# Side-chain replacements in a minibinder for a MarR family regulator

A site that mixes greasy and charged side chains poses a double problem: a binder must cover the nonpolar surface without stranding the charges beside it. The target here, a MarR family transcriptional regulator from Pandoraea sputorum, presented such a site, with leucines, methionines and aromatic rings lying among arginines and glutamates on a largely helical surface.

Target sequence: MGLVRRLRREAERHDIPFSQISILGAIDRFRGAANPSLLAASEGLRSSNLAALLKRLDDDGLVLRERDVSDKRKTLVSLTDRGRTKLQEHRSRRDLWLNDMIRMHLSEREQEVLFKAGTLMERLALTTEQSVPDTGNPK

Starting binder, a three-helix design of 70 residues: DLSPEEIKKILKTMIKAAKALKAKVDDPDIREALEILIKLAEKVKKNGDTEDVEYFMDVLRDFIKAIISN

Folding the sequences together gives this model.
Amino acid sequence: MGLVRRLRREAERHDIPFSQISILGAIDRFRGAANPSLLAASEGLRSSNLAALLKRLDDDGLVLRERDVSDKRKTLVSLTDRGRTKLQEHRSRRDLWLNDMIRMHLSEREQEVLFKAGTLMERLALTTEQSVPDTGNPK
Amino acid sequence: DLSPEEIKKILKTMIKAAKALKAKVDDPDIREALEILIKLAEKVKKNGDTEDVEYFMDVLRDFIKAIISN
Repeated sequence: MGLVRRLRREAERHDIPFSQISILGAIDRFRGAANPSLLAASEGLRSSNLAALLKRLDDDGLVLRERDVSDKRKTLVSLTDRGRTKLQEHRSRRDLWLNDMIRMHLSEREQEVLFKAGTLMERLALTTEQSVPDTGNPK
Repeated sequence: DLSPEEIKKILKTMIKAAKALKAKVDDPDIREALEILIKLAEKVKKNGDTEDVEYFMDVLRDFIKAIISN
């Protein structure tokens, strides 16, 4: 509780948004149900900061913003093919980088500790993923 | 977009929070994993470029969220 609130408070205080990749990842986790309000709430961002970021992503061809058919006052946010590809490339590079960091800097015992912890977190994330995505990257 | 200093400042805050969380975790395996991740985070903060710091922030954030959710 204190950690999440502290991180959220730091992001709000400095007007520090998550990166473009973080928002693309968040949109992907909503599986087509994303809208600006849900994204802001789940990522702990102010609506004005998110709106500016979403406009930039739209201008760059990474996301689509469409009016909700059932409620024209709401906007649905989804990834374009280009946005999905950019997210996949980032995730692939991050995973390779992390693997290199682990192998270069950790003993085999330390790697085993992280693998056990990662496996446990992966199982818990699968349970949570059905209601609210909690982990985006480690598996 | 964030400057390298701003990103490292966020990572410093996340490290501080991870250390505080480690002190409260009862599971010795999770606590040891946190200790190892904090060690890596300090290396990345000191020696990593902006891209490396961003990658590791994603990793650390997800690990911390998983612990807090359980």

All structures, and all judgments of gained, lost or preserved binding, came from computation rather than measurement. Each variant was made from the working design, the best found up to that point, and compared with it. Replaced positions always belong to the binder.

## A to D at position 17 and F to W at position 56

The predicted result was equivalent to the working design, which was retained. In the first helix, A17 had rested against target L3, whereas the aspartate found no lasting partner. In the third, W56 lay against target W97 as F56 had. Position 56 apparently had room for a larger ring, and the contact at 17 seemed dispensable.

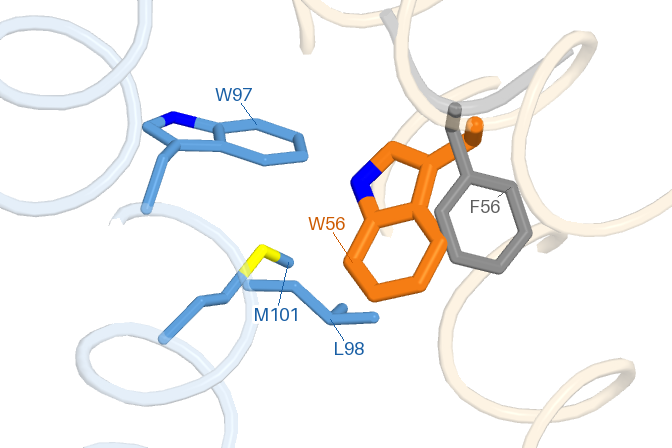
F to W at position 56 near target W97, L98 and M101, with the old binder overlaid on the new pose, the old side chain gray, the new one orange and target residues blue. In every panel, a dashed line is a polar contact in that particular model; the description keeps to bonds found in a majority of the models.

## K to A at position 39, A to V at position 66 and N to T at position 70

Judged against the working design, these replacements greatly diminished predicted binding. K39 had formed a salt bridge with target E110, while A66 and N70 had touched target M121 and L124. No reliable pose emerged. Alanine could not keep the salt bridge, and branched valine may have crowded M121, but the effects were inseparable.

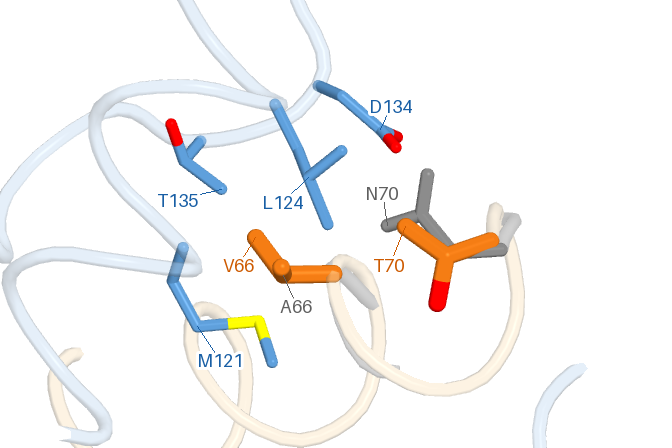
A to V at position 66 and N to T at position 70, overlaid on the earlier pose near target M121 and L124.

## Y to N at position 55, V to S at position 59 and R to Q at position 61

This combination appeared highly detrimental to predicted binding, and the variant could not be placed with confidence. Y55 had nestled among target H90, R93, R94 and W97, V59 had met target L98, and R61 had only grazed target F18 and S22. Small polar residues at 55 and 59 probably stripped the third helix of much of its packing surface.

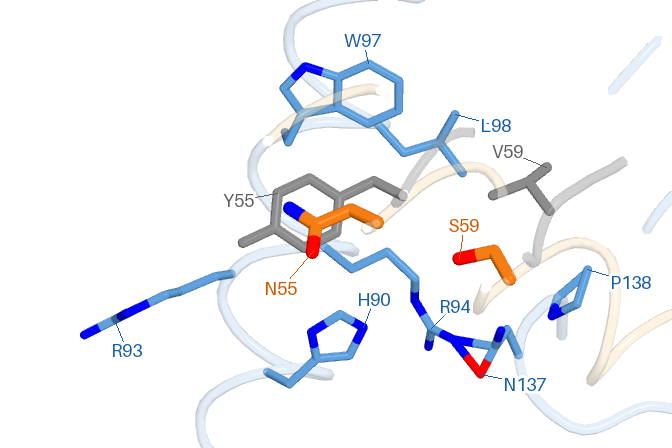
Y to N at position 55 and V to S at position 59, overlaid on the earlier pose near target H90, R93, R94, W97 and L98.

## D to E at position 29, Y to N at position 55 and N to Q at position 70

The variant ranked far below the working design in predicted binding and had no dependable pose. The replacements at 29, which had brushed target V113, and at 70, beside target L124, each added only a methylene group. Suspicion therefore fell on N55, shared with the previous variant and lacking a ring to lay against the target's arginines and tryptophan.

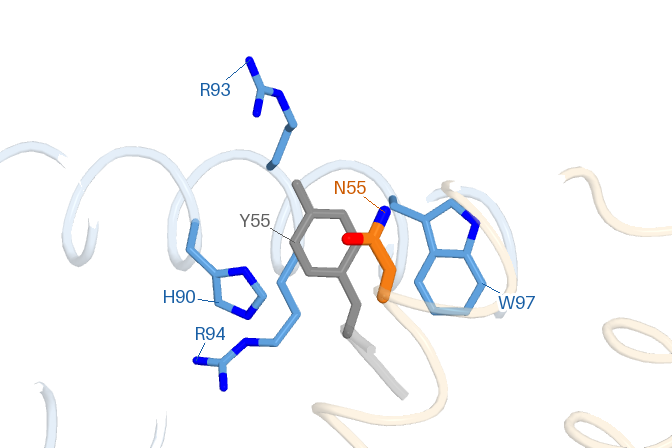
Y to N at position 55 beside target H90, R93, R94 and W97.

## K to R at position 39 and I to V at position 64

Relative to the working design, this pair conferred no appreciable change in predicted binding and was not kept. R39 preserved the salt bridge to target E110, suggesting that either long cation could serve. V64 gave up the isoleucine's contact with target L3 and merely skimmed target L7.

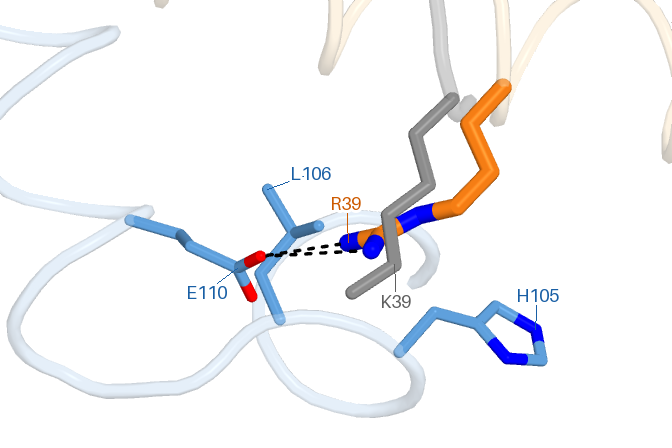
K to R at position 39 beside target H105, L106 and E110.

## L to W at position 21, E to D at position 32 and A to V at position 66

These replacements appeared severely detrimental in the model, leaving the pose uncertain. L21 had touched target L3, E32 had paired with target R109 while lying against V113, and A66 had met target M121. Added bulk at 21 or 66, or a shorter reach at 32, could each have been responsible.

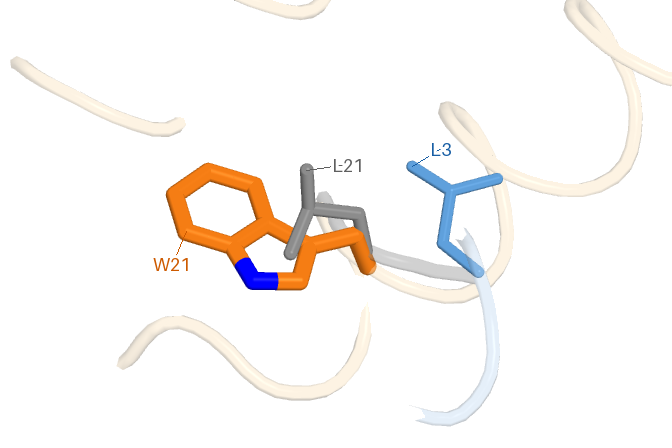
L to W at position 21, overlaid on the earlier pose near target L3.

## L to W at position 21 and N to F at position 70

The computed outcome was far worse than the working design, again without a trustworthy pose. Large rings replaced the residues that had met target L3 and L124. The recurrence of W21 hinted that tryptophan fitted poorly there, although F70 may have contributed.

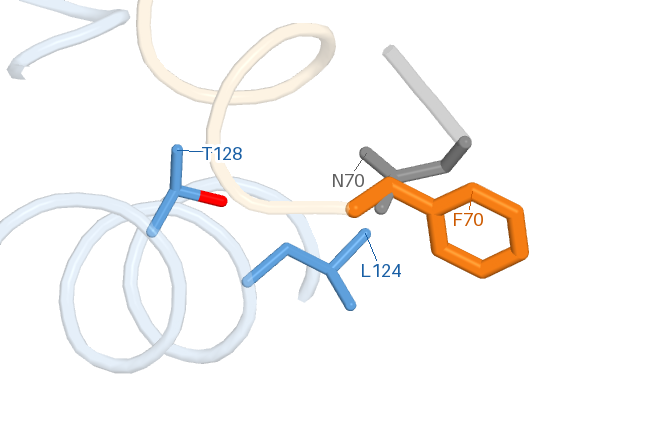
N to F at position 70, overlaid on the earlier pose near target L124 and T128.

## Y to F at position 55 and R to N at position 61

Judged against the working design, this pair diminished predicted binding, and no confident placement was found. F55 retained the ring that had lain among target H90, R93, R94 and W97 but lacked the hydroxyl. Because R61 had made only glancing contacts, that hydroxyl may have mattered, though it was never removed alone.

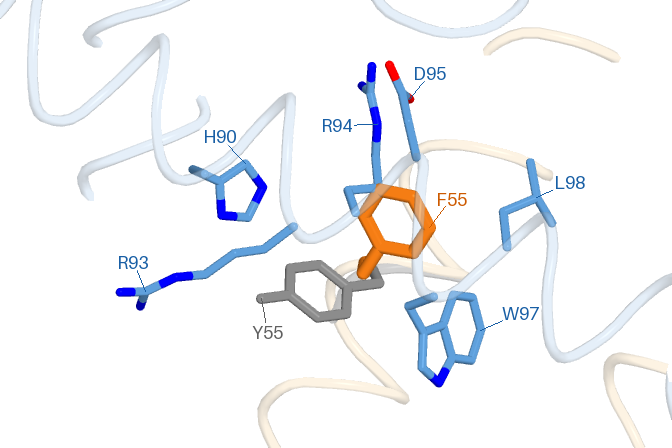
Y to F at position 55, overlaid on the earlier pose near target H90, R93, R94 and W97.

## D to I at position 1, L to M at position 2 and L to P at position 40

This set appeared very harmful to predicted binding and yielded no reliable complex. D1 had lacked a steady partner and L2 had only brushed target I16, but L40 had packed against target L106 from the second helix. Proline, which cannot donate a backbone hydrogen bond, plausibly distorted that helix.

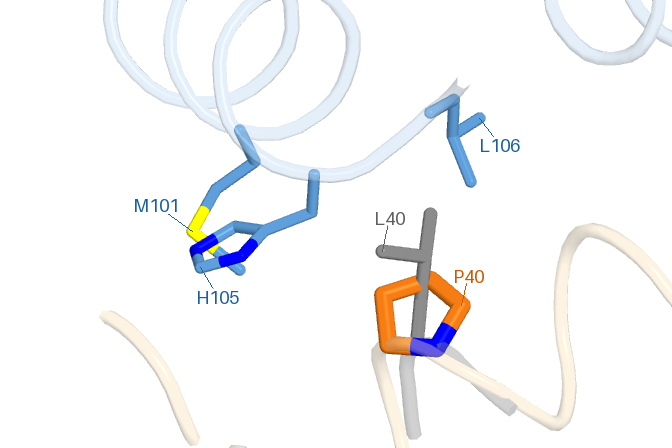
L to P at position 40, overlaid on the earlier pose near target M101, H105 and L106.

## D to E at position 52 and F to M at position 56

The variant was predicted to bind far better and became the working design. E52 hydrogen-bonded to and packed against target W97, as D52 had, and M56 took over the phenylalanine's contact with the same ring. Unchanged partners did not explain so large a gain. A longer acid and a flexible thioether may have fitted the indole more comfortably, but neither could be credited alone.

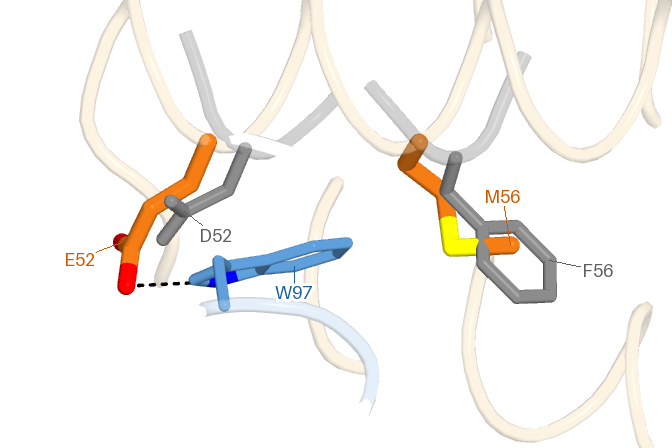
D to E at position 52 and F to M at position 56 around target W97.

## L to V at position 40 and I to V at position 68

Against the new working design, these replacements lowered predicted binding. V40 still touched target L106, while position 68 shifted from target L3 and V4 to L7. Binder T13 and L21 gained contacts with target H14 and L7, but binder K24 approached the like-charged target R6. That repulsion, or looser packing by the shorter side chains, may have outweighed the gains.

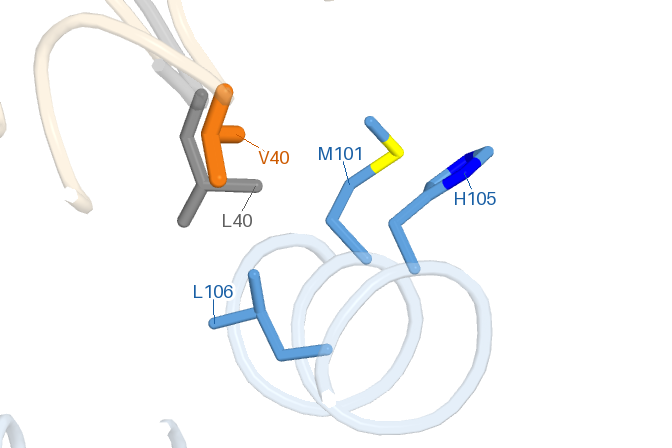
L to V at position 40 beside target M101, H105 and L106.

## I to L at position 30, D to L at position 58 and N to Q at position 70

This combination appeared inconsequential for predicted binding and was not adopted. Position 30 moved from target L120 to A117, and position 58 traded a hydrogen bond with target H90 for packing against target F18, which binder L2 also reached. Q70 met target L124, where N70 had by then lost steady contact. Possibly offsetting this packing, binder K65 lost a salt bridge to target E43, and binder R61 neared the like-charged target R29.

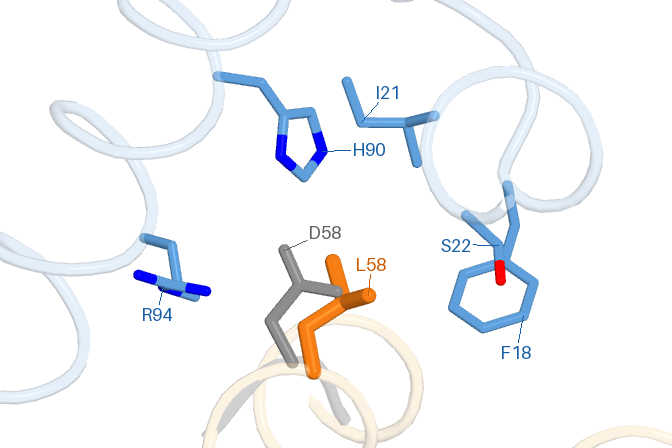
D to L at position 58 among target F18, I21, S22, H90 and R94.

## I to Y at position 30, R to H at position 61 and I to V at position 64

The prediction was about level with the working design, which stayed in place. Y30 covered target L120 as isoleucine had, suggesting tolerance of different shapes. Position 61 exchanged faint contacts with target S22 and E43 for one with R29, and V64 again let go of target L3 without evident cost.

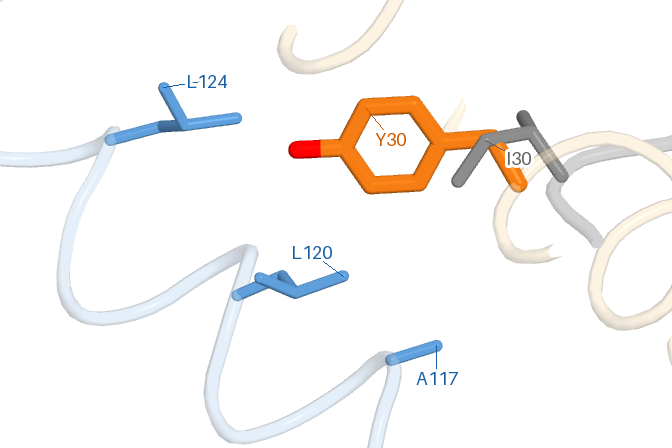
I to Y at position 30 near target A117, L120 and L124.

## D to H at position 1 and R to N at position 61

Compared with the working design, this pair left predicted binding essentially unchanged and was set aside. Neither residue at position 1 engaged the target steadily, and N61 lost only slight contacts with target S22 and E43. Tolerance of N61 here pointed toward F55 as the cause of the earlier decline, although the working design had since changed.

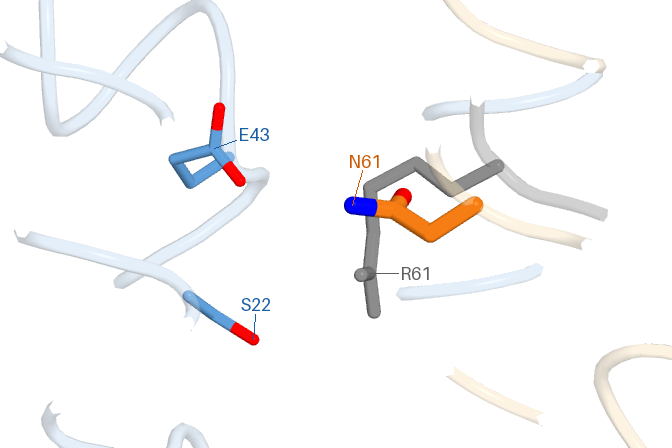
R to N at position 61 near target S22 and E43.

## K to G at position 39 and E to W at position 52

These replacements appeared strongly detrimental to modelled binding, and no credible pose remained. Glycine removed the salt bridge to target E110 and may have loosened the second helix. Tryptophan put a bulky ring where a carboxylate had hydrogen-bonded to target W97. Either could have caused the loss.

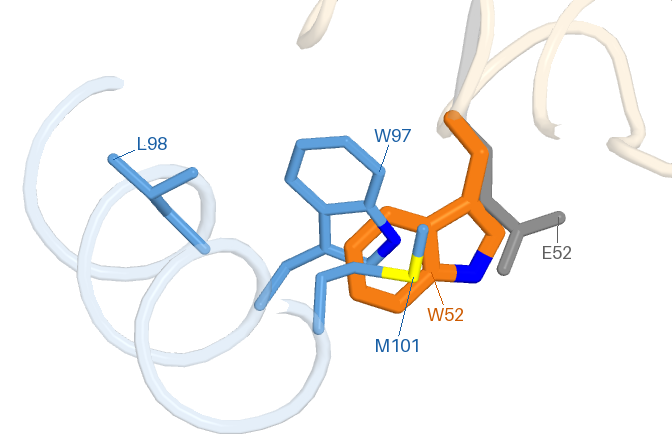
E to W at position 52, overlaid on the earlier pose near target W97, L98 and M101.

## D to E at position 29, L to M at position 37 and D to L at position 58

The variant ranked better in predicted binding and became the working design. M37 kept the leucine's contact with target L114, and L58 again left target H90 for F18. Polar contacts were sacrificed: E29 lost the aspartate's salt bridge to target K116 and only grazed V113, and binder Y55 lost a hydrogen bond to target R93. Binder R61 again approached target R29. Better nonpolar packing may have compensated, but L58 had already appeared in a neutral variant, so the source of the gain remained unclear.

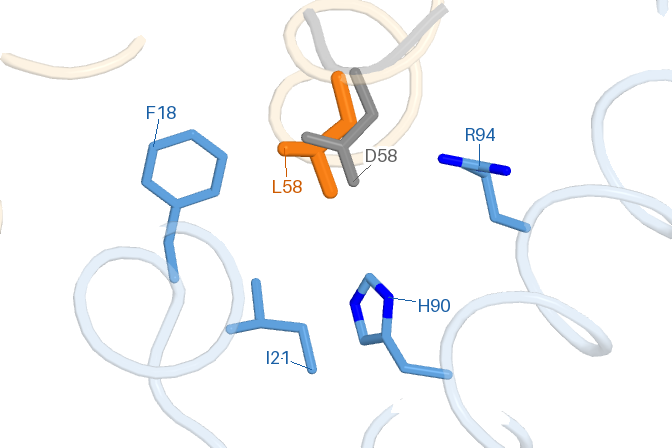
D to L at position 58 near target F18, I21, H90 and R94, with the old binder overlaid on the new pose.

## I to L at position 10, K to L at position 65 and N to Q at position 70

Judged against the working design, these replacements improved predicted binding and were carried forward. K65 had sat near the like-charged target R29; leucine packed against that arginine instead, plausibly relieving repulsion. Q70 turned a marginal contact with target L124 into packing. L10 brushed target F18, where I10 had lacked a partner, and binder L2 and I7 also settled on that ring, while binder K43 left target H105. The individual contributions were not resolved.

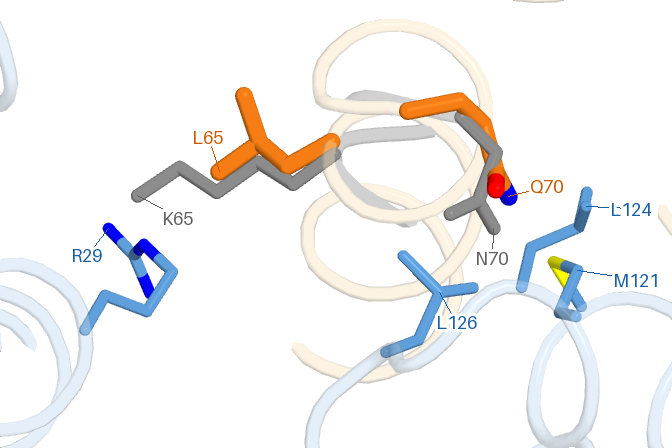
K to L at position 65 and N to Q at position 70 near target R29, M121 and L124, with the old binder overlaid on the new pose.

## The resulting design and the preferences of the site

This last variant was the best overall, with a confidently modelled interface and far better predicted binding than the starting design. It carried the replacements L10, E29, M37, E52, M56, L58, L65 and Q70.

Final sequence: DLSPEEIKKLLKTMIKAAKALKAKVDDPEIREALEIMIKLAEKVKKNGDTEEVEYMMLVLRDFILAIISQ

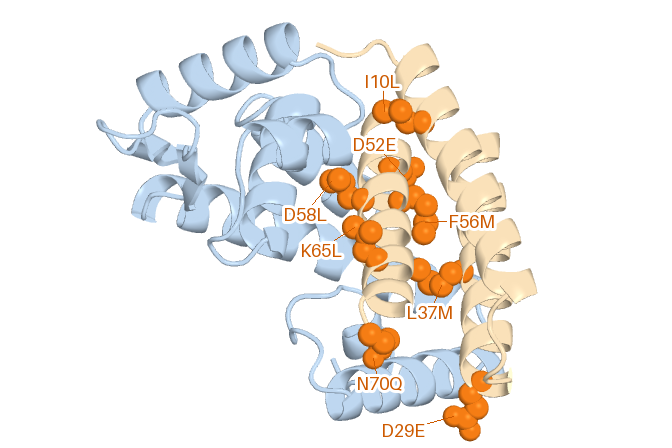
The whole final complex, with the target pale blue, the binder pale orange and side chains that differ from the start as orange spheres.

The predictions favored close coverage of target W97 by binder V44, E52, Y55 and M56, with glutamate and methionine preferred as a pair and tyrosine at 55. They also favored nonpolar side chains at binder positions 36, 37, 40, 59 and 63, along the target surface running from L98 to M121, and at 2, 7, 57 and 58 around target F18. Complementary charges bordered this packing: binder E32 faced target R109, lysine or arginine at 39 faced E110, E51 and E52 faced R9, and D62 faced R29 and R94. At 65, the favored design placed leucine rather than a cation beside target R29.

Binder positions 1, 30, 61 and 64 appeared permissive. The predictions disfavored variants that lost Y55 or the positive charge at 39, shortened L40 or made it proline, or introduced tryptophan at 21 or 52 or valine at 66, although each of these changes was examined only alongside others.